# Fitting a minibinder to a helical patch on an SRPBCC protein

How do you grip a surface that is both oily and charged? This site, on an SRPBCC family protein from Nocardiopsis, is a helical patch where leucines, an alanine and a methionine lie alongside two arginines and a histidine. A binder must cover the nonpolar groups without stranding the polar ones away from water.

Target sequence: MIHNVHERVVAGTADEVWALLARLGSDDDPVWPKAGGITFRIPEGLRPGAPVLHGPMRYTVDEVEPGRRLSFHPPASRRSPLHRATHGFDLTPAGDGTRVRHTFTARGLRLHLMWALFLGRKHDTTLEALLDAVERGVATV

Starting binder: MEELLARIRRLLHHPDPESRHLARIALKAVREIRAVYRRTGKVSPHNRNILRVVEEIVAALERN

Predicted starting complex, target first:
């Protein structure tokens, strides 16, 4: 099965990091990479159950724990290659800064093949760019 | 690579439609890797990982 982790220790408090992540999917989203060509929108705002529009994918916000955790439910459709995929962010103290960790965990033969072919590299590029934006964002506060 | 291709081709007749779909994707991927190998004499680390994953998937589909 797929277990993918991206993490970064950034020079900001958990509340400062959260101020950036809480704008994920908004009109003024400071962290989602624009260059990747795939949009990420949460039009109703960051709340449990809110719809997430991630390119062609549709799923929902799961947990919203300010300063600590943001997670997402898998797509409800069993036809989605992501039907058994969970992902989210965790914030933990790390010295004077904050460890920002994104975890993606998934099952399914179709997704595993797609991951090997191209999705894994695209995911890695996207998440590293997102973490770069978080790191830059806390440095300018 | 030829033995893996033969296994994939048999899975094109699998009773489950999703298994047949996955076999078609795998077949295309392995044929492309074989074509690159025939041109260059090489299998890149990326393509080697694809072959490993395809092997695992084919084995899983054969058990179904």
């Amino acid at each position: 099965m797929i277990h993918n982790v991206h993490e970064r220790v950034v020079a900001g408090t958990a509340d400062e990091v959260w101020a950036l992540l809480a704008r994920l999917g908004s009109d003024d989203d400071p962290v989602w990479p624009k260059a990747g060509g795939i949009t990420f929108r949460i039009p109703e705002g960051l709340r449990p159950g809110a719809p997430v529009l991630h390119g062609p994918m549709r799923y929902t916000v799961d947990e919203v724990e300010p300063g600590r955790r943001l997670s997402f439910h898998p797509p409800a459709s069993r036809r989605s290659p992501l039907h058994r995929a969970t992902h989210g962010f965790d914030l933990t103290p790390a010295g004077d800064g904050t460890r920002v960790r994104h975890t993606f965990t998934a099952r399914g033969l179709r997704l595993h093949l797609m991951w090997a072919l191209f999705l894994g590299r695209k995911h890695d590029t996207t998440l590293e760019a997102l973490l770069d934006a978080v790191e830059r964002g806390v440095a300018t506060v | 690579m030829e033995e893996l291709l033969a296994r994939i081709r048999r899975l094109l007749h699998h009773p489950d439609p999703e298994s047949r779909h996955l076999a078609r994707i795998a077949l295309k991927a392995v044929r492309e890797i074989r074509a690159v190998y025939r041109r260059t004499g090489k299998v890149s680390p990326h393509n080697r990982n694809i072959l490993r994953v395809v092997e695992e998937i084919v084995a899983a589909l054969e058990r179904n």

All structures and binding effects here come from computer prediction, with nothing measured. The binder has 64 residues, so any residue numbered above 100 is the target's. Its second and third helices face the site. Each variant is compared with the baseline, the best design so far.

## 1. I57L and L61F

On the binder's third helix, Ile57 rests against the target's Leu113, and Leu61 grazes Leu109. Adding I57L and L61F should make binding much weaker. The variant has no reliable placement on the target. Both substitutions stay hydrophobic, which suggests that shape matters too.

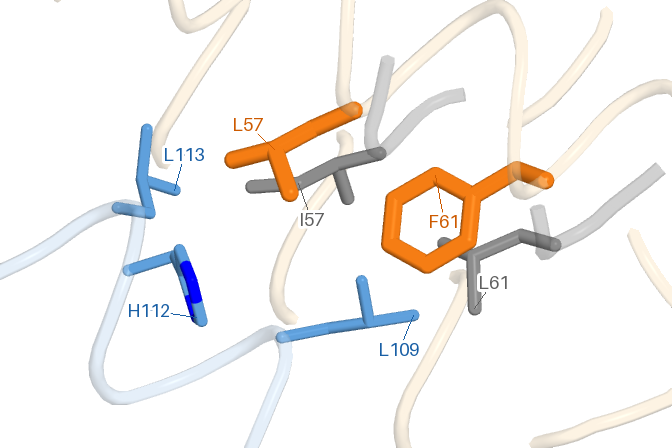
I57L and L61F near Leu109, His112 and Leu113, with old side chains gray, new ones orange and target residues blue. Here and below, any dashes link polar atoms that lie close in one sampled model; the description keeps to bonds found in a majority of the models.

## 2. L22Q and E56D

Leu22, on the second helix, lies against Leu109 and Arg110, while Glu56, on the third, brushes His112. The predicted consequence of L22Q and E56D is greatly weakened binding, with no trustworthy complex. Glutamine may be too polar for this contact, or aspartate too short to reach the histidine.

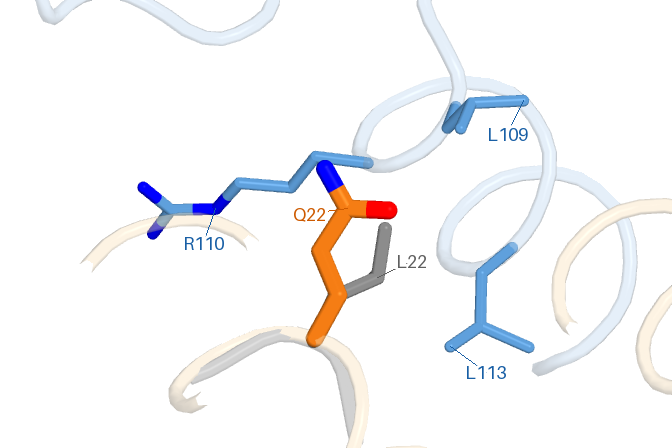
L22Q, overlaid on the baseline pose, with Leu109, Arg110 and Leu113.

## 3. A26K and I50E

Ala26, on the second helix, lightly touches Leu113, and Ile50, on the third, covers Ala116 and Leu117. When you put A26K and I50E into the binder, predicted affinity falls sharply. The docking becomes uncertain. Both substitutions bring charge to nonpolar surface, where shedding water is probably costly.

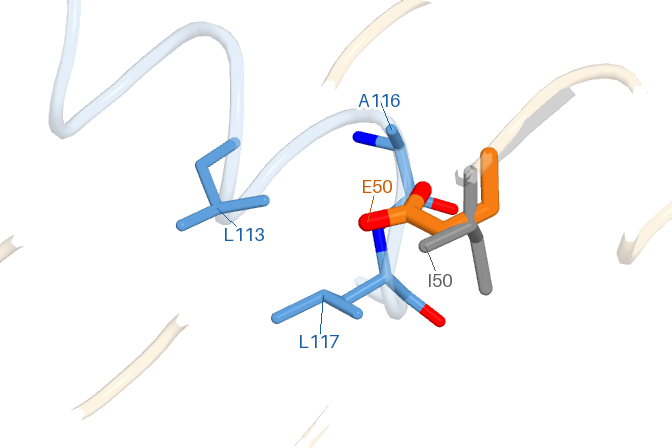
I50E, overlaid on the baseline pose, with Leu113, Ala116 and Leu117.

## 4. L22V and L61F

Leu22 and Leu61 approach Leu109 from different helices, with Leu22 also meeting Arg110. Adding L22V and L61F should weaken binding greatly. No dependable arrangement emerges. Valine may leave a gap, or phenylalanine may crowd its neighbors.

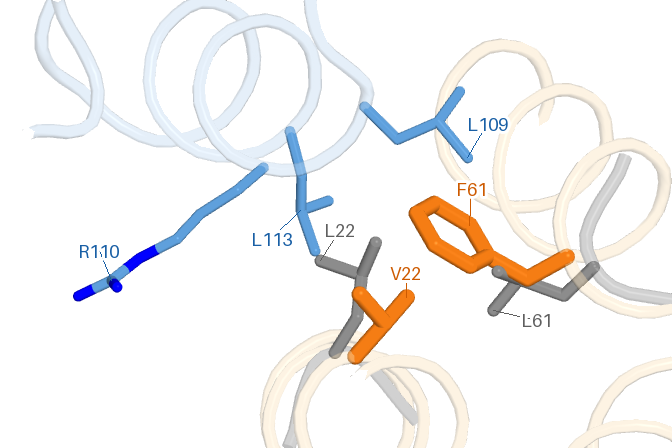
L22V and L61F, overlaid on the baseline pose, with Leu109, Arg110 and Leu113.

## 5. I50F and L61I

Ile50 sits against Ala116 and Leu117, and Leu61 skims Leu109. The computed consequence of I50F and L61I is much weaker binding, without a settled orientation. An aromatic ring may not fit where isoleucine does, though the altered branching at position 61 could also be responsible.

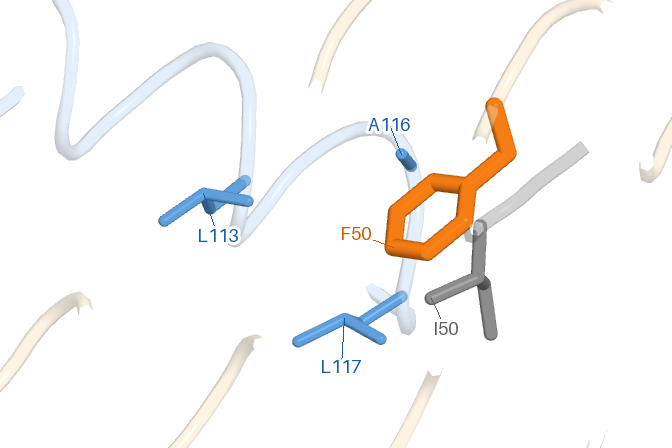
I50F near Leu113, Ala116 and Leu117.

## 6. H46L and I57V

On the third helix, His46 leans on Arg121 and Ile57 on Leu113. When you put H46L and I57V into the binder, predicted affinity rises.

Leu46 keeps the Arg121 contact, plausibly by lying along the nonpolar stem of the arginine. The smaller Val57 only brushes Leu109, His112 and Leu113. Elsewhere, Glu56 gains a hydrogen bond to His112, while Ile50 loses its packing against Ala116. The helix may be settling a little differently, but neither substitution can be credited alone. Both carry forward into the new baseline.

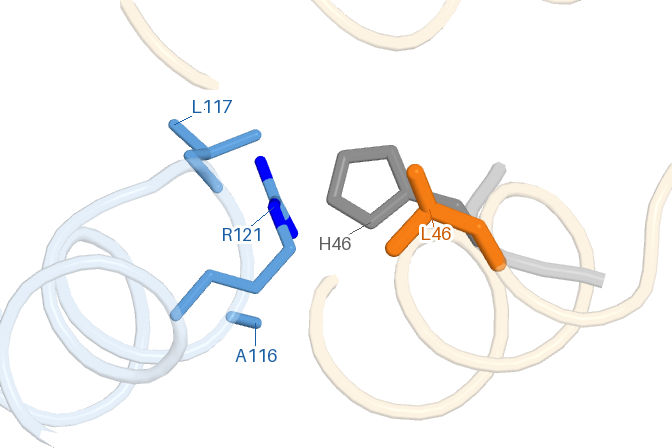
H46L near Ala116, Leu117 and Arg121.

## 7. E18G and E56Y

Glu18, on the second helix, grazes Arg110, and Glu56 now hydrogen-bonds to His112. Adding E18G and E56Y should make binding weaker.

Gly18 makes no lasting target contact, and Tyr56 trades the hydrogen bond for a light touch on Leu109. Leu22 and Val57 gain packing against Leu113, as does Ile50 against Ala116. That apparently cannot offset removing two acidic groups beside a positively charged site. The baseline stays.

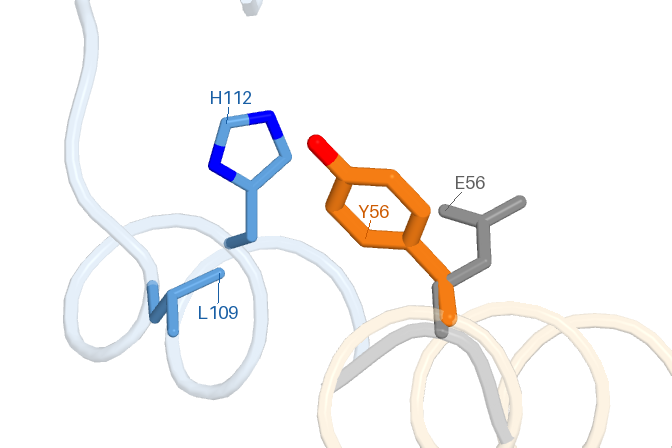
E56Y near Leu109 and His112.

## 8. E18L and V53M

Glu18 sits at the edge of Arg110, while Val53, on the third helix, nestles against His112 and Ala116. The modelled consequence of E18L and V53M is greatly weakened binding, with no credible docking. Methionine may be too long for this close approach, and leucine cannot complement the arginine's charge.

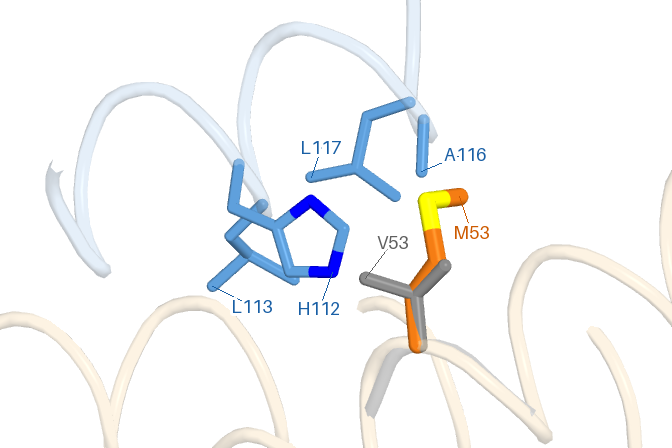
V53M, overlaid on the baseline pose, with His112, Leu113, Ala116 and Leu117.

## 9. L46Y and V57A

Leu46 rests on Arg121, and Val57 lightly meets Leu109, His112 and Leu113. When you put L46Y and V57A into the binder, predicted affinity drops steeply. The binder's position becomes unclear. Tyrosine may be too bulky, or alanine too small to fill the space that valine occupies.

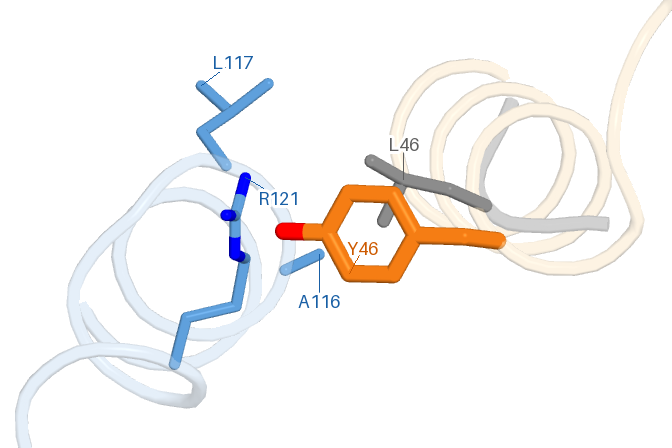
L46Y near Ala116, Leu117 and Arg121.

## 10. E18A and L46P

Glu18 brushes Arg110, and Leu46 lies along Arg121. Adding E18A and L46P should make binding far weaker.

Neither new residue holds a steady target contact. Leu22 and Leu61 also lose their packing against Leu109, and the Glu56 hydrogen bond to His112 disappears. Proline lacks the backbone NH used in helical hydrogen bonding, so a disturbed third helix could explain such widespread losses, although the missing glutamate may contribute.

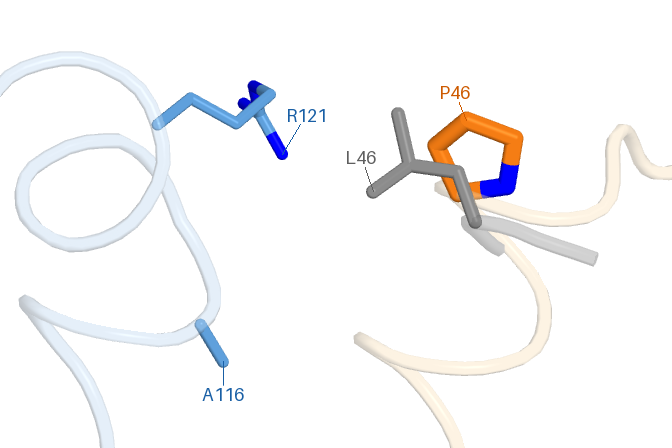
L46P near Ala116 and Arg121.

## 11. L22Q and E56A

Leu22 covers Leu109 and Arg110, and Glu56 supplies the hydrogen bond to His112. The expected consequence of L22Q and E56A is much weaker binding, with no well-defined complex. Alanine's side chain cannot hydrogen-bond and glutamine offers less nonpolar surface, so both helices may lose their hold.

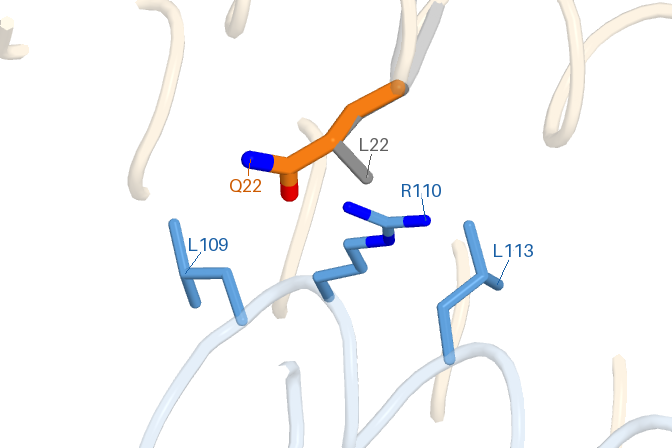
L22Q, overlaid on the baseline pose, with Leu109, Arg110 and Leu113.

## 12. I50H and V53T

Ile50 contacts Leu117, and Val53 contacts His112 and Ala116. When you put I50H and V53T into the binder, computed affinity falls a long way. The placement is unreliable. Threonine nearly matches valine in shape, but both substitutions add polar atoms that may lack partners once buried.

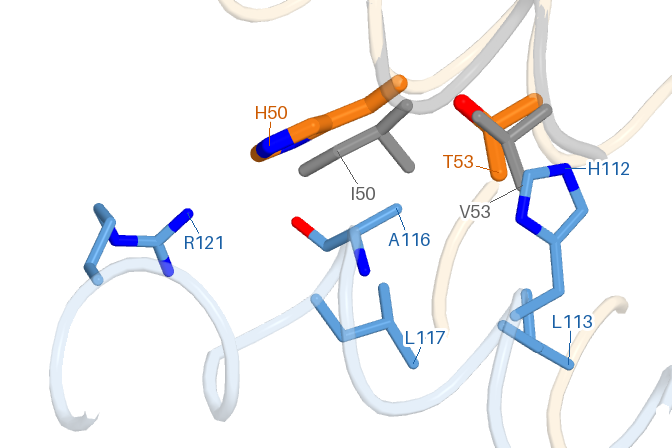
I50H and V53T, overlaid on the baseline pose, with His112, Leu113, Ala116, Leu117 and Arg121.

## 13. E18R and A29M

On the second helix, Glu18 just reaches Arg110 and Ala29 just reaches Leu117. Adding E18R and A29M should weaken binding severely. No convincing complex forms in the prediction. Arg18 could repel Arg110, and methionine may need more room than alanine leaves.

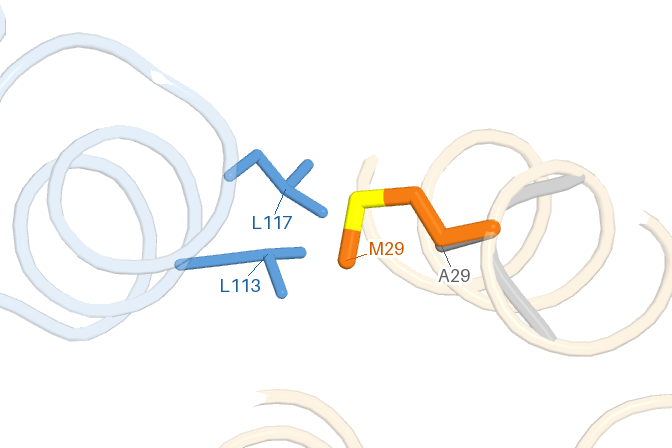
A29M, overlaid on the baseline pose, with Leu113 and Leu117.

## 14. E18F and L22T

Glu18 and Leu22 both meet Arg110, with Leu22 also covering Leu109. The predicted consequence of E18F and L22T is greatly weakened binding and an uncertain orientation. Losing a negative charge and shortening a nonpolar contact are both plausible causes.

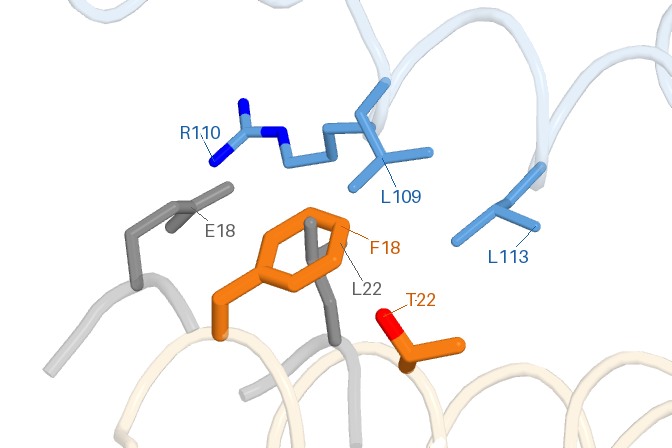
E18F and L22T near Leu109, Arg110 and Leu113.

## 15. L22M and E56H

Leu22 presses against Leu109 and Arg110, while Glu56 bonds to His112. When you put L22M and E56H into the binder, modelled affinity falls sharply, leaving no dependable docking. Methionine stays hydrophobic but lacks leucine's branched shape, and histidine may be unable to reproduce the glutamate's hydrogen bond.

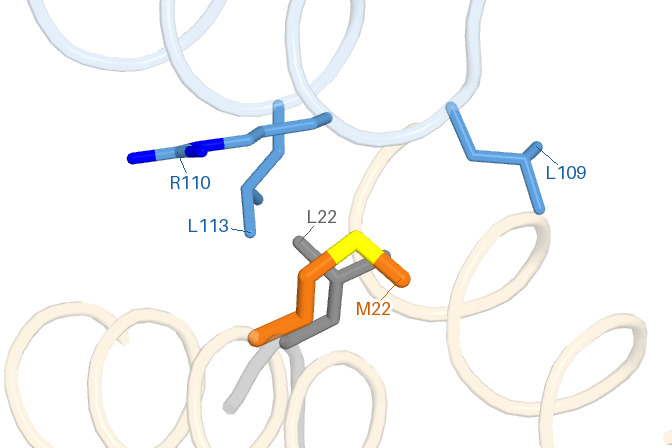
L22M near Leu109, Arg110 and Leu113.

## 16. H21D and K42E

His21, on the second helix, grazes Arg110, and Lys42, in a loop, has no steady target contact. Adding H21D and K42E should make binding tighter.

Asp21 forms a salt bridge with Arg110, and in this design Glu18 does too. Glu42 still makes no lasting contact. The salt bridges are a likely explanation, but K42E may also help by making the binder less positive. Both substitutions carry forward.

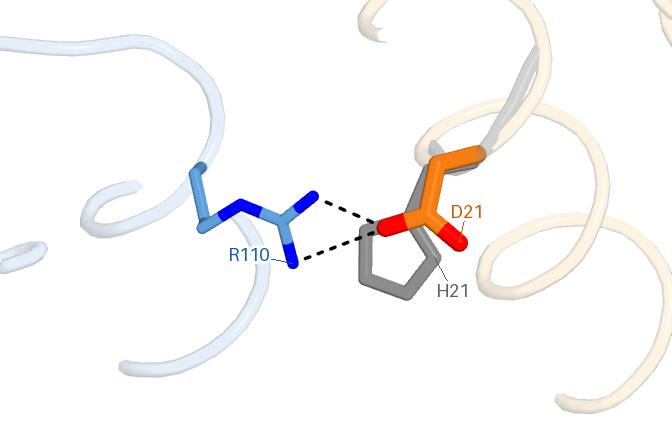
H21D beside Arg110.

## What this target wants

The best design is variant 16, which carries H21D, K42E, H46L and I57V. It has a confidently modelled interface and is predicted to bind far better than the starting binder.

Final binder: MEELLARIRRLLHHPDPESRDLARIALKAVREIRAVYRRTGEVSPLNRNILRVVEEVVAALERN

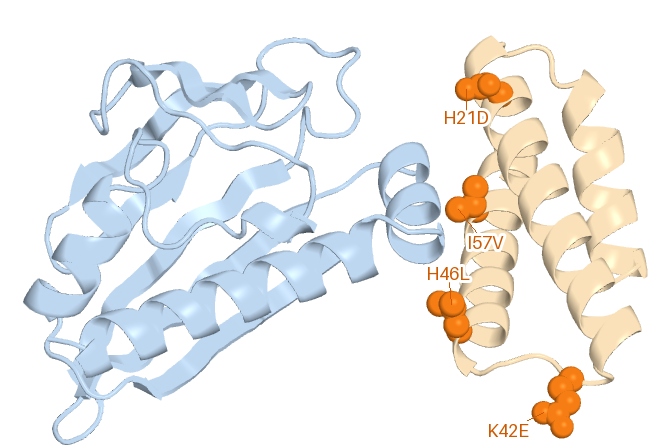
The final complex, with the target pale blue, the binder pale orange and side chains that differ from the start as orange spheres.

The predictions favor a closely fitted aliphatic center. Leu22, Ala60 and Leu61 gather around the target's Leu109, Ile25 covers Leu113, Ile50 meets Leu117, and Val53 sits against His112 and Ala116. Leu46 lies along Arg121, with a compact valine at position 57.

Around that center, they favor acidic side chains: Glu18 and Asp21 pair with Arg110, and Glu56 hydrogen-bonds to His112.

They disfavor removing those acids, adding polarity at positions 22, 50 or 53, enlarging Ala26 or Ala29, and placing proline at 46. Even nonpolar replacements at 22, 50, 53 and 61 appear only in variants with much weaker predicted binding. Because every variant changes two residues, these preferences are inferences from pairs.